A binder at this site has to satisfy mixed chemistry: exposed hydrophobic side chains, strand edges with hydrogen bonds to offer, lysines, and a glycine-rich tail with little to grip. The target is the sulfur carrier subunit of molybdopterin synthase from Bacteroidota, and the binder is an antibody Fv. Every structure and every effect on binding here is computed rather than measured.

Target: MKINVIYFGMIAEAIGKNVETLQINSIQPNTDDLTTFFIQQYPVLKNKSFKIAVNQQMATNNTVINENDEIALLPPFAGG

Starting binder: VH: EVKLEESGGGLVQPGGSMKLSCAASGFTFSKVTMDWVRQSPEKGLEWVAEIQSKGSGYAIHYAESVKGRFTVSRDDSKSSVYLQMNSLRAEDTGIYYCSGDGFDYWGQGTLVTVSA VL: QVVLTQSPGIMSASPGEKVTITCSASSSLKAVYWFQQKPGTSPKLWIYSTFILASGVPARFRGSGSGTSYSLTISRMEAEDAATYYCQQRDSYPLTFGGGTKLEIK

This is the structural model for those sequences.
């Protein structure tokens, strides 16, 4: 499954990227699966709180992730 | 279910002191930044103070209007954030909200009235 | 400190009308955040990072803008959209809110 990722604020700074396209080997990932994937991909995220949005709307545990979806990682605001 | 519950508001005279508390549940409290925001008819919403998470070194910031008079603190073992308010002025009157995780979570607010 | 100026301060709209609320910043920002507040309730974070809708926010809402000029748009006003809307900046301390726009239903 291919997804398009946008990183915001301190998340982008910690990773050193603003955008990327990723291939995920899961057929039907949920937001928890994505969270685990991003922490494995970027261990610097392990100690950071971040939120996931799908197609410009904040995701819930029930949000379905589809091929070519836009995934955004947002920090909780803490002055940055 | 996320809950934030403020307490400790009430009537106080100018120059007085008051301590607000906010009890949190339903999320990993130690991982999120907590903020105090107040609201009045005259000034609308006004950010007051922030205390960042343990992972961010508990960094603290204040609005200029309260710096030196207010102290924010947190106790992660009690999932609580506090606002000690000293040298209170009439312009400090308002509803004080506890807010968390980048302003995703809000309590119901506690009323602080500073009046002679 | 960054001053956010909202316009208009108060407005009315009939059901089905397009609504635009503006937020002007005294210096360039990377993003703004929008809050909705109804009487007797706490503010709710409504739009993240200029254009990302909070969970459960109807698709008729849209955020836009860059630099010093930002907008919240409702494509077709509904009665439940009557509320006060605040913009917020988080680029620099102190964090600041706009003065609010009270949106009423005609």
């Amino acid at each position: 499954m291919k997804i398009n990722v946008i990183y915001f604020g301190m998340i982008a700074e910690a990773i050193g990227k603003n955008v990327e396209t990723l291939q995920i080997n899961s057929i039907q990932p949920n937001t928890d699966d994505l969270t685990t994937f991003f922490i494995q991909q970027y261990p610097v995220l392990k100690n950071k709180s971040f939120k996931i949005a799908v197609n410009q709307q904040m995701a819930t545990n029930n949000t379905v992730i589809n091929e070519n979806d836009e995934i955004a990682l947002l920090p909780p605001f803490a002055g940055g | 279910e996320v809950k934030l519950e403020e307490s400790g508001g009430g009537l106080v005279q100018p120059g007085g002191s008051m301590k607000l508390s906010c009890a949190a549940s339903g999320f990993t409290f130690s991982k999120v930044t907590m903020d105090w925001v107040r609201q009045s008819p005259e000034k609308g919403l006004e950010w007051v103070a922030e205390i960042q998470s343990k992972g961010s070194g508990y960094a603290i910031h204040y609005a200029e209007s309260v710096k030196g008079r207010f102290t924010v603190s947190r106790d992660d073992s009690k999932s609580s954030v506090y606002l000690q308010m000293n040298s209170l002025r009439a312009e400090d009157t308002g509803i004080y909200y506890c807010s968390g995780d980048g302003f995703d979570y809000w309590g119901q607010g506690t009323l602080v009235t500073v009046s002679a | 400190q960054v001053v956010l100026t909202q316009s208009p301060g108060i407005m009315s709209a009939s059901p089905g009308e397009k609504v635009t609320i503006t937020c002007s910043a005294s210096s360039s920002l990377k993003a703004v955040y929008w809050f909705q507040q109804k009487p007797g309730t706490s503010p709710k974070l409504w739009i993240y990072s200029t254009f990302i809708l909070a969970s459960g926010v109807p698709a008729r809402f849209r955020g836009s803008g860059s630099g010093t000029s930002y907008s919240l748009t409702i494509s077709r006003m509904e009665a439940e959209d009557a509320a006060t809307y605040y913009c917020q900046q988080r680029d620099s301390y102190p964090l600041t809110f706009g003065g609010g726009t009270k949106l009423e239903i005609k």

Binder residues carry H: or L: for the heavy or light chain, each numbered sequentially, and target residues have no prefix. Each mutant is made from, and compared with, the best design so far, called the incumbent.

Q: What does L:Ile52→Val + L:Leu95→Ile do to the strength of the complex?

A: It weakens it in the prediction, and no reliable pose emerges. In CDR-L2, L:Ile52 lies against Phe8, Gln56, Gln57, Met58 and Leu74, while L:Leu95 in CDR-L3 has no steady contact. The shorter valine may underfill that patch, but the two mutations are not tested separately.

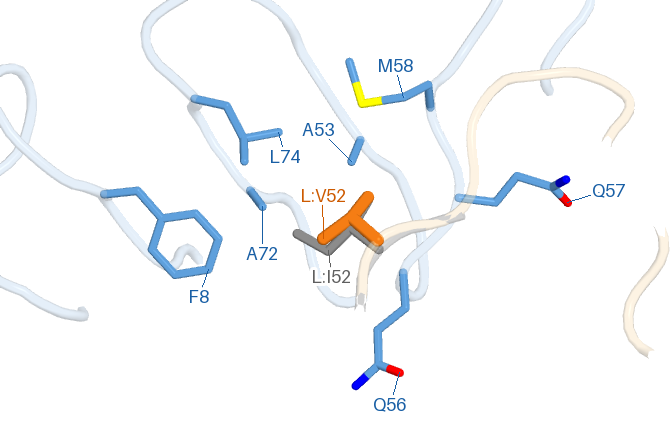
L:Ile52→Val near Phe8, Gln56, Met58 and Leu74, with the old side chain gray, the new one orange and target residues blue. The close-ups each come from a single predicted structure, whose polar contacts are dashed; the text follows the consensus of the predictions, so the two can differ.

Q: Does H:Asp101→His + L:Tyr93→Gly give better affinity than the incumbent has?

A: No, predicted affinity is poorer, and the placement is uncertain. H:Asp101 in CDR-H3 holds Lys51 by a salt bridge and a backbone hydrogen bond, and L:Tyr93 in CDR-L3 grazes Ala78 and Gly79. Histidine gives up the negative charge and glycine loosens a loop, so either could be responsible.

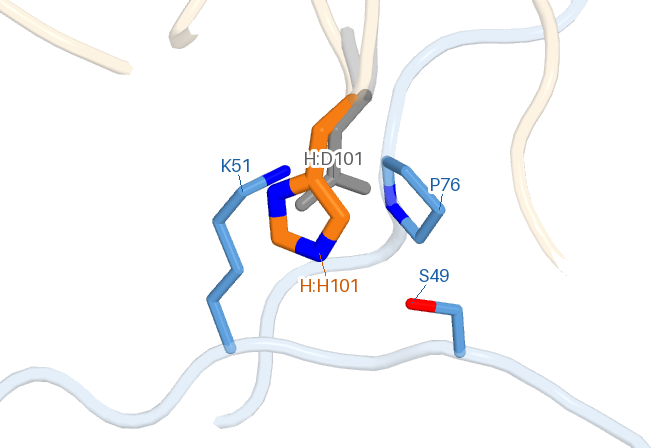
H:Asp101→His beside Ser49, Lys51 and Pro76, laid onto the earlier design's pose.

Q: How does L:Ser49→Ile change affinity for the target?

A: It raises predicted affinity greatly, making this mutant the incumbent. The CDR-L2 serine meets only Phe8, whereas isoleucine reaches Leu74 too. Covering these nonpolar side chains with hydrocarbon seems to outweigh two losses: the H:Asp101 salt bridge and the packing of H:Asp104 against Lys51.

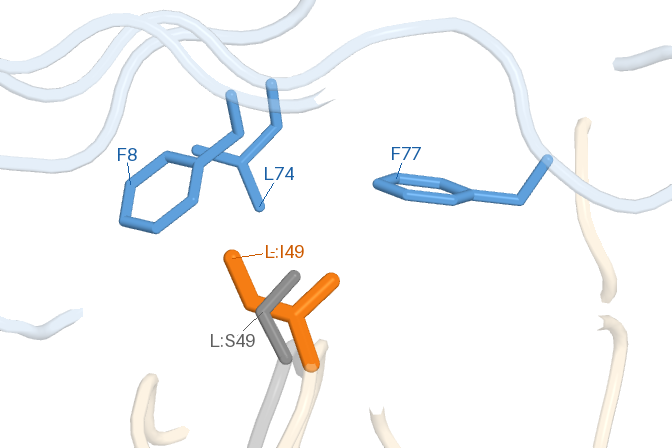
L:Ser49→Ile with Phe8, Leu74 and Phe77.

Q: What does H:Gln52→Met + H:Asp104→Thr do to the strength of the complex?

A: It weakens the modelled complex severely, leaving no trustworthy pose. H:Gln52 in CDR-H2 has no steady contact, but H:Asp104 in CDR-H3 supplies the remaining salt bridge to Lys51. Losing that charge is the likelier cause, though the methionine may contribute.

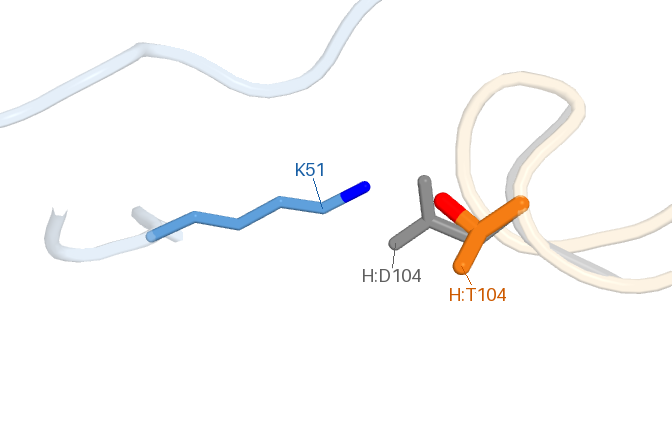
H:Asp104→Thr beside Lys51, laid onto the earlier design's pose.

Q: Does L:Phe51→Tyr + L:Tyr93→Leu give better affinity than the incumbent has?

A: Yes, predicted affinity is better, and both mutations are kept. In the incumbent, L:Phe51 of CDR-L2 only brushes Gln56; tyrosine settles against both Gln56 and Phe8, a mixed surface that may suit a ring with a polar tip. L:Ile52 also regains Phe8. Position L:93 loses its faint touch on Gly79, and L:Arg90 stops packing against Phe77. The credit belongs to the pair.

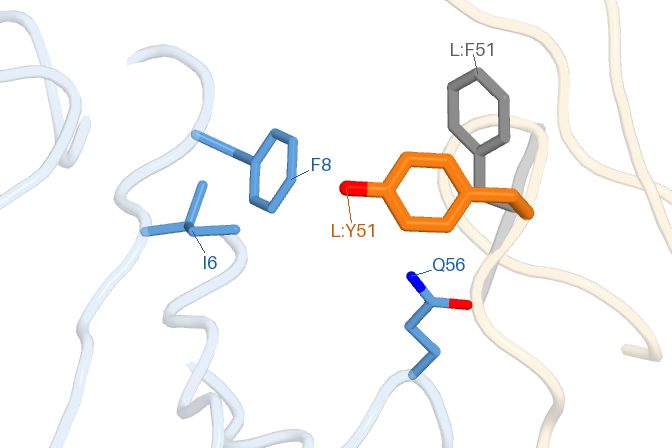
L:Phe51→Tyr with Ile6, Phe8 and Gln56.

Q: How does L:Ile52→Thr + L:Ala54→Pro change affinity for the target?

A: It lowers predicted affinity sharply, with no dependable pose. Threonine puts a hydroxyl where isoleucine covers Phe8, Ala53, Met58 and Leu74. Proline removes the amide hydrogen from a CDR-L2 residue whose backbone bonds to Gln57. Either could disrupt the loop's fit.

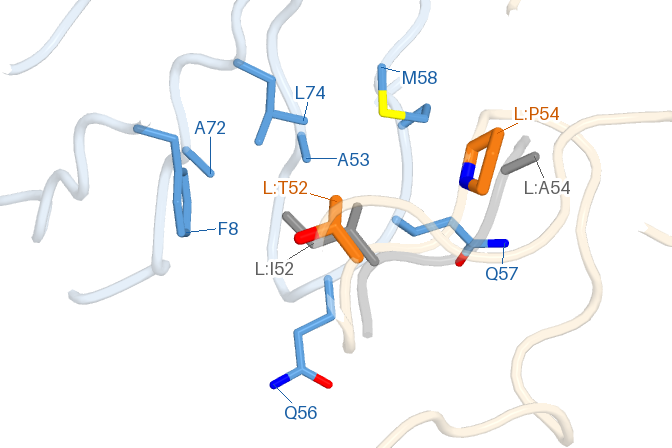
L:Ile52→Thr + L:Ala54→Pro with Phe8, Ala53, Gln57, Met58 and Leu74.

Q: What does H:Asp101→Trp do to the strength of the complex?

A: Nothing notable is predicted, so the incumbent stays. Tryptophan keeps the backbone hydrogen bond to Lys51 and adds packing against Ser49, Lys51 and Pro76. Aspartate is evidently dispensable here, yet the extra contact brings no clear gain.

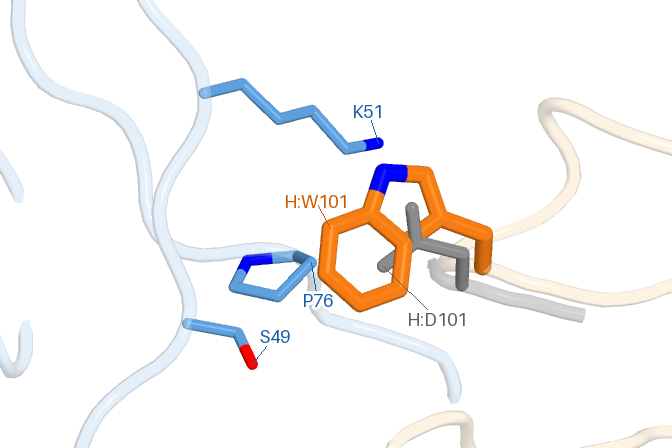
H:Asp101→Trp with Ser49, Lys51 and Pro76.

Q: Does H:Asp101→Leu + L:Leu53→Phe give better affinity than the incumbent has?

A: No, predicted affinity is much poorer, and the model cannot place the binder with confidence. L:Leu53 in CDR-L2 pairs its backbone with those of Gln56 and Met58 and rests against Gln57. Since H:101 tolerates tryptophan, suspicion falls on the ring at L:53 disturbing this pairing, though the leucine at H:101 is not cleared.

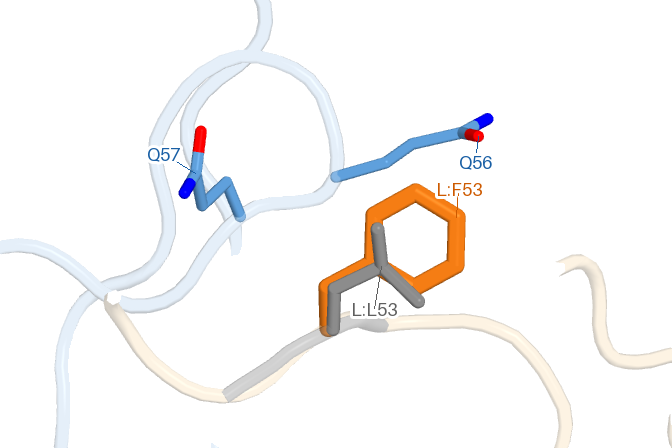
L:Leu53→Phe with Gln56 and Gln57.

Q: How does L:Ala54→Leu change affinity for the target?

A: It lowers predicted affinity. The backbone bond to Gln57 survives, but the larger side chain gains no contact. L:Ile52 loses Phe8, while L:Tyr48 gains a hydrogen bond to the Pro75 backbone. The added bulk may nudge the loop into a poorer fit.

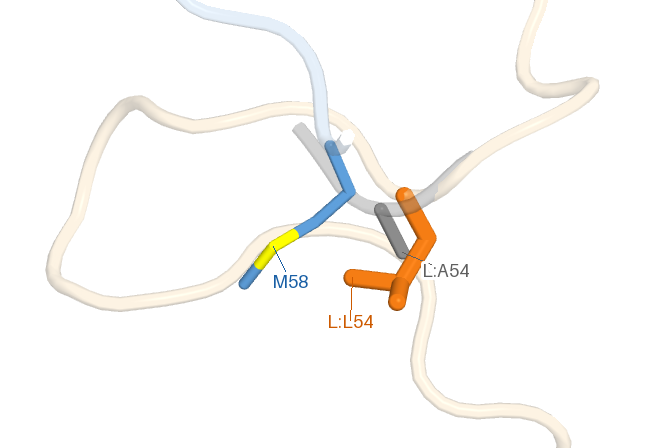
L:Ala54→Leu beside Met58.

Q: What does L:Lys30→Val do to the strength of the complex?

A: It weakens the predicted complex greatly. The CDR-L1 lysine has no steady target contact, valine just grazes Gly79, and L:Ile52 loses Phe8. These small shifts do not explain so large a drop; loop shape or longer-range charge effects may matter.

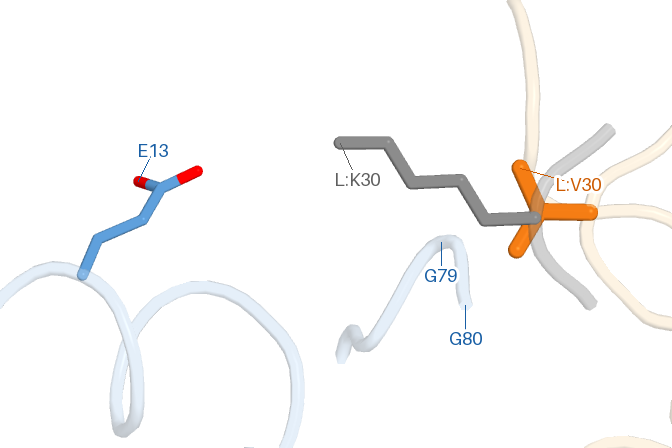
L:Lys30→Val with Glu13, Gly79 and Gly80.

Q: Does L:Tyr48→Pro give better affinity than the incumbent has?

A: No, computed affinity is far poorer. This framework tyrosine lies against Met58 and Leu74, whereas proline scarcely reaches Met58. The bond from H:Asp101 to Lys51 and the contact of L:Ile52 with Phe8 also vanish. Proline probably uncovers hydrophobic surface and distorts the strand leading into CDR-L2.

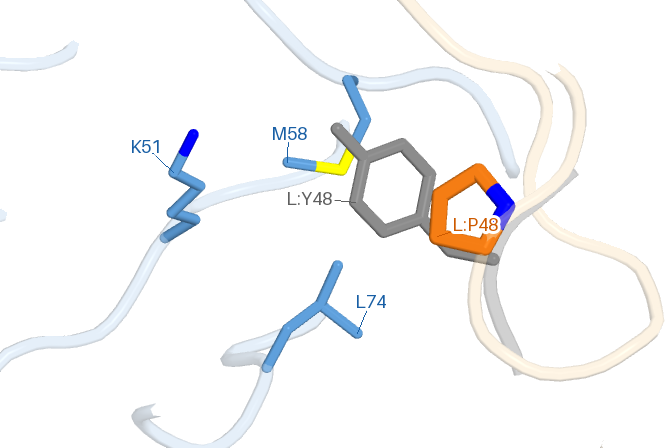
L:Tyr48→Pro with Lys51, Met58 and Leu74.

Q: How does H:Gly102→Arg + L:Tyr51→Trp change affinity for the target?

A: It lowers predicted affinity steeply, and no credible pose remains. H:Gly102 in CDR-H3 lightly touches Pro76 and Phe77, nonpolar neighbors for a long cation. Tryptophan may be too broad for tyrosine's place against Phe8 and Gln56. The blame cannot be divided.

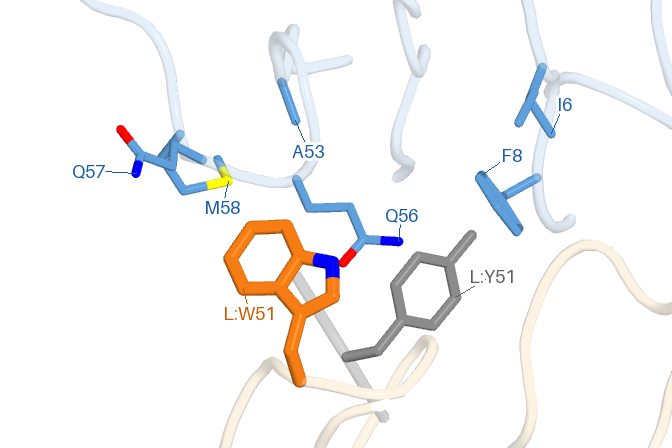
L:Tyr51→Trp with Ile6, Phe8, Gln56 and Met58.

Q: What does H:Gly102→Leu + L:Ala54→His do to the strength of the complex?

A: It weakens it greatly in the model. Leucine does pack against Pro76 and Phe77, histidine keeps the backbone bond to Gln57, and L:Tyr48 gains one to the Pro75 backbone. However, H:Asp101 loses its bond to Lys51 and L:Ile52 loses Phe8. The light-chain shifts echo L:Ala54→Leu, suggesting that bulk at L:54 is part of the cost.

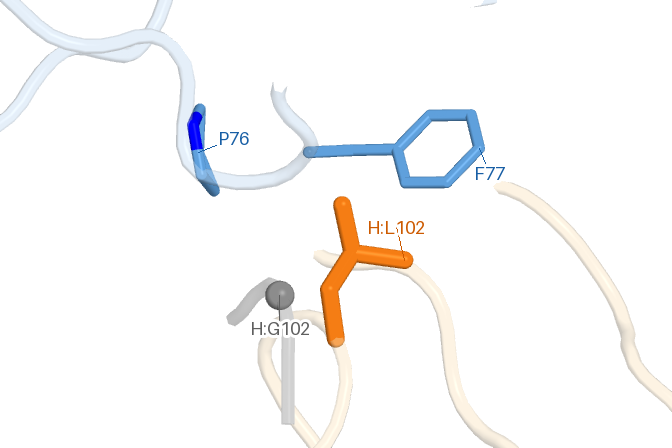
H:Gly102→Leu with Pro76 and Phe77.

Q: Does H:Asp101→Trp + L:Tyr33→Phe give better affinity than the incumbent has?

A: Yes, predicted affinity is better, and this mutant becomes the incumbent. Tryptophan trades the backbone bond for packing against Ser49, Phe50, Lys51, Pro75 and Pro76, while H:Tyr105 gains a hydrogen bond to Lys51. In CDR-L1, L:Tyr33 has no steady contact, but phenylalanine packs against Phe77, as L:Ile49 now does. Tryptophan alone makes little difference, so the gain appears to need L:Phe33, by itself or in partnership. Shedding the hydroxyl may let Phe77 sit in a more nonpolar pocket.

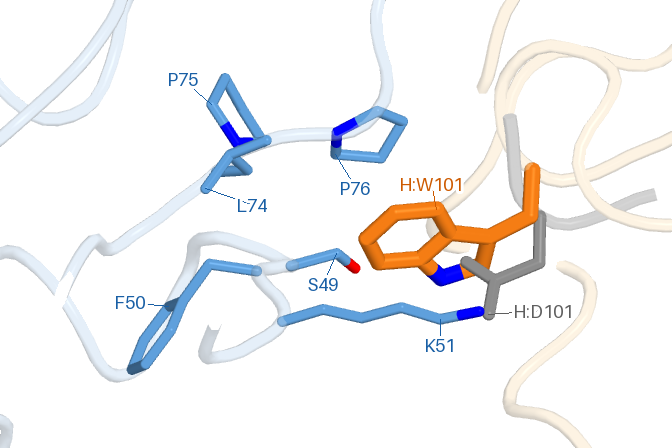
H:Asp101→Trp with Ser49, Phe50, Lys51, Pro75 and Pro76.

Q: How does H:Gly55→Ala change affinity for the target?

A: It leaves predicted affinity about unchanged and is not kept. Neither residue makes steady contact from this CDR-H2 position, so the added methyl has nothing to engage.

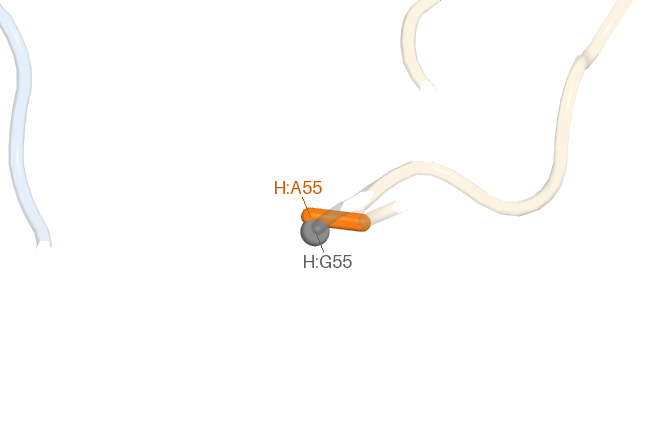
H:Gly55→Ala, with no target residue close enough to draw.

Q: What does L:Tyr48→Met + L:Leu93→Tyr do to the strength of the complex?

A: Nothing notable is predicted, and the incumbent stands. Methionine keeps Met58 but exchanges Leu74 for Phe77. Where L:Leu93 skims Gly80, tyrosine packs against Gly79 and bonds to its backbone. H:Trp101 swaps packing on Ser49 for a hydrogen bond, H:Tyr105 packs against Lys51, and L:Ser55 bonds to the Ala59 backbone. The new contacts yield no net benefit.

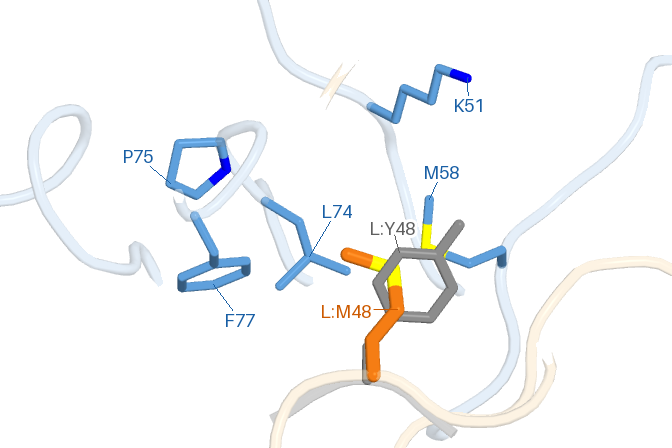
L:Tyr48→Met with Met58, Leu74 and Phe77.

The best design carries H:Asp101→Trp + L:Tyr33→Phe + L:Ser49→Ile + L:Phe51→Tyr + L:Tyr93→Leu. Its modelled interface is confident, and it is predicted to bind far better than the starting binder.

Final binder: VH: EVKLEESGGGLVQPGGSMKLSCAASGFTFSKVTMDWVRQSPEKGLEWVAEIQSKGSGYAIHYAESVKGRFTVSRDDSKSSVYLQMNSLRAEDTGIYYCSGWGFDYWGQGTLVTVSA VL: QVVLTQSPGIMSASPGEKVTITCSASSSLKAVFWFQQKPGTSPKLWIYITYILASGVPARFRGSGSGTSYSLTISRMEAEDAATYYCQQRDSLPLTFGGGTKLEIK

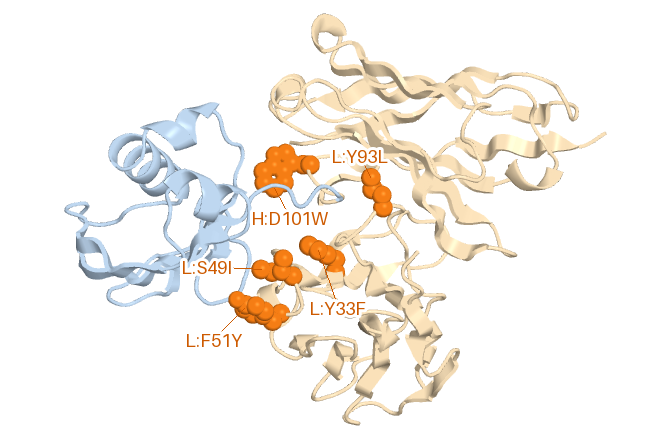
The final complex, with the target pale blue, the binder pale orange and side chains that differ from the start as orange spheres.

The predictions favor a binder that covers the target's Phe8, Met58, Leu74 and Phe77 with fitted hydrophobic side chains: isoleucine at L:49 and L:52, phenylalanine at L:33, and tyrosine or perhaps methionine at L:48. Tyrosine at L:51 suits the edge beside Gln56. The backbone of L:53 and L:54, helped by L:Ser55 and L:Val57, hydrogen-bonds to the stretch from Gln56 to Met58, with leucine favored at L:53 and a small alanine at L:54. At Lys51, the favored arrangement is a salt bridge from H:Asp104 and a hydrogen bond from H:Tyr105, with H:Trp101 lying alongside.

The predictions argue against proline at L:48, bulk at L:54 and valine in place of L:Lys30. Less firmly, because the evidence comes from paired mutations, they disfavor shrinking L:Ile52, enlarging L:Tyr51, L:Leu53 or H:Gly102, and removing the charge of H:Asp104. Added contacts alone do not ensure a predicted gain.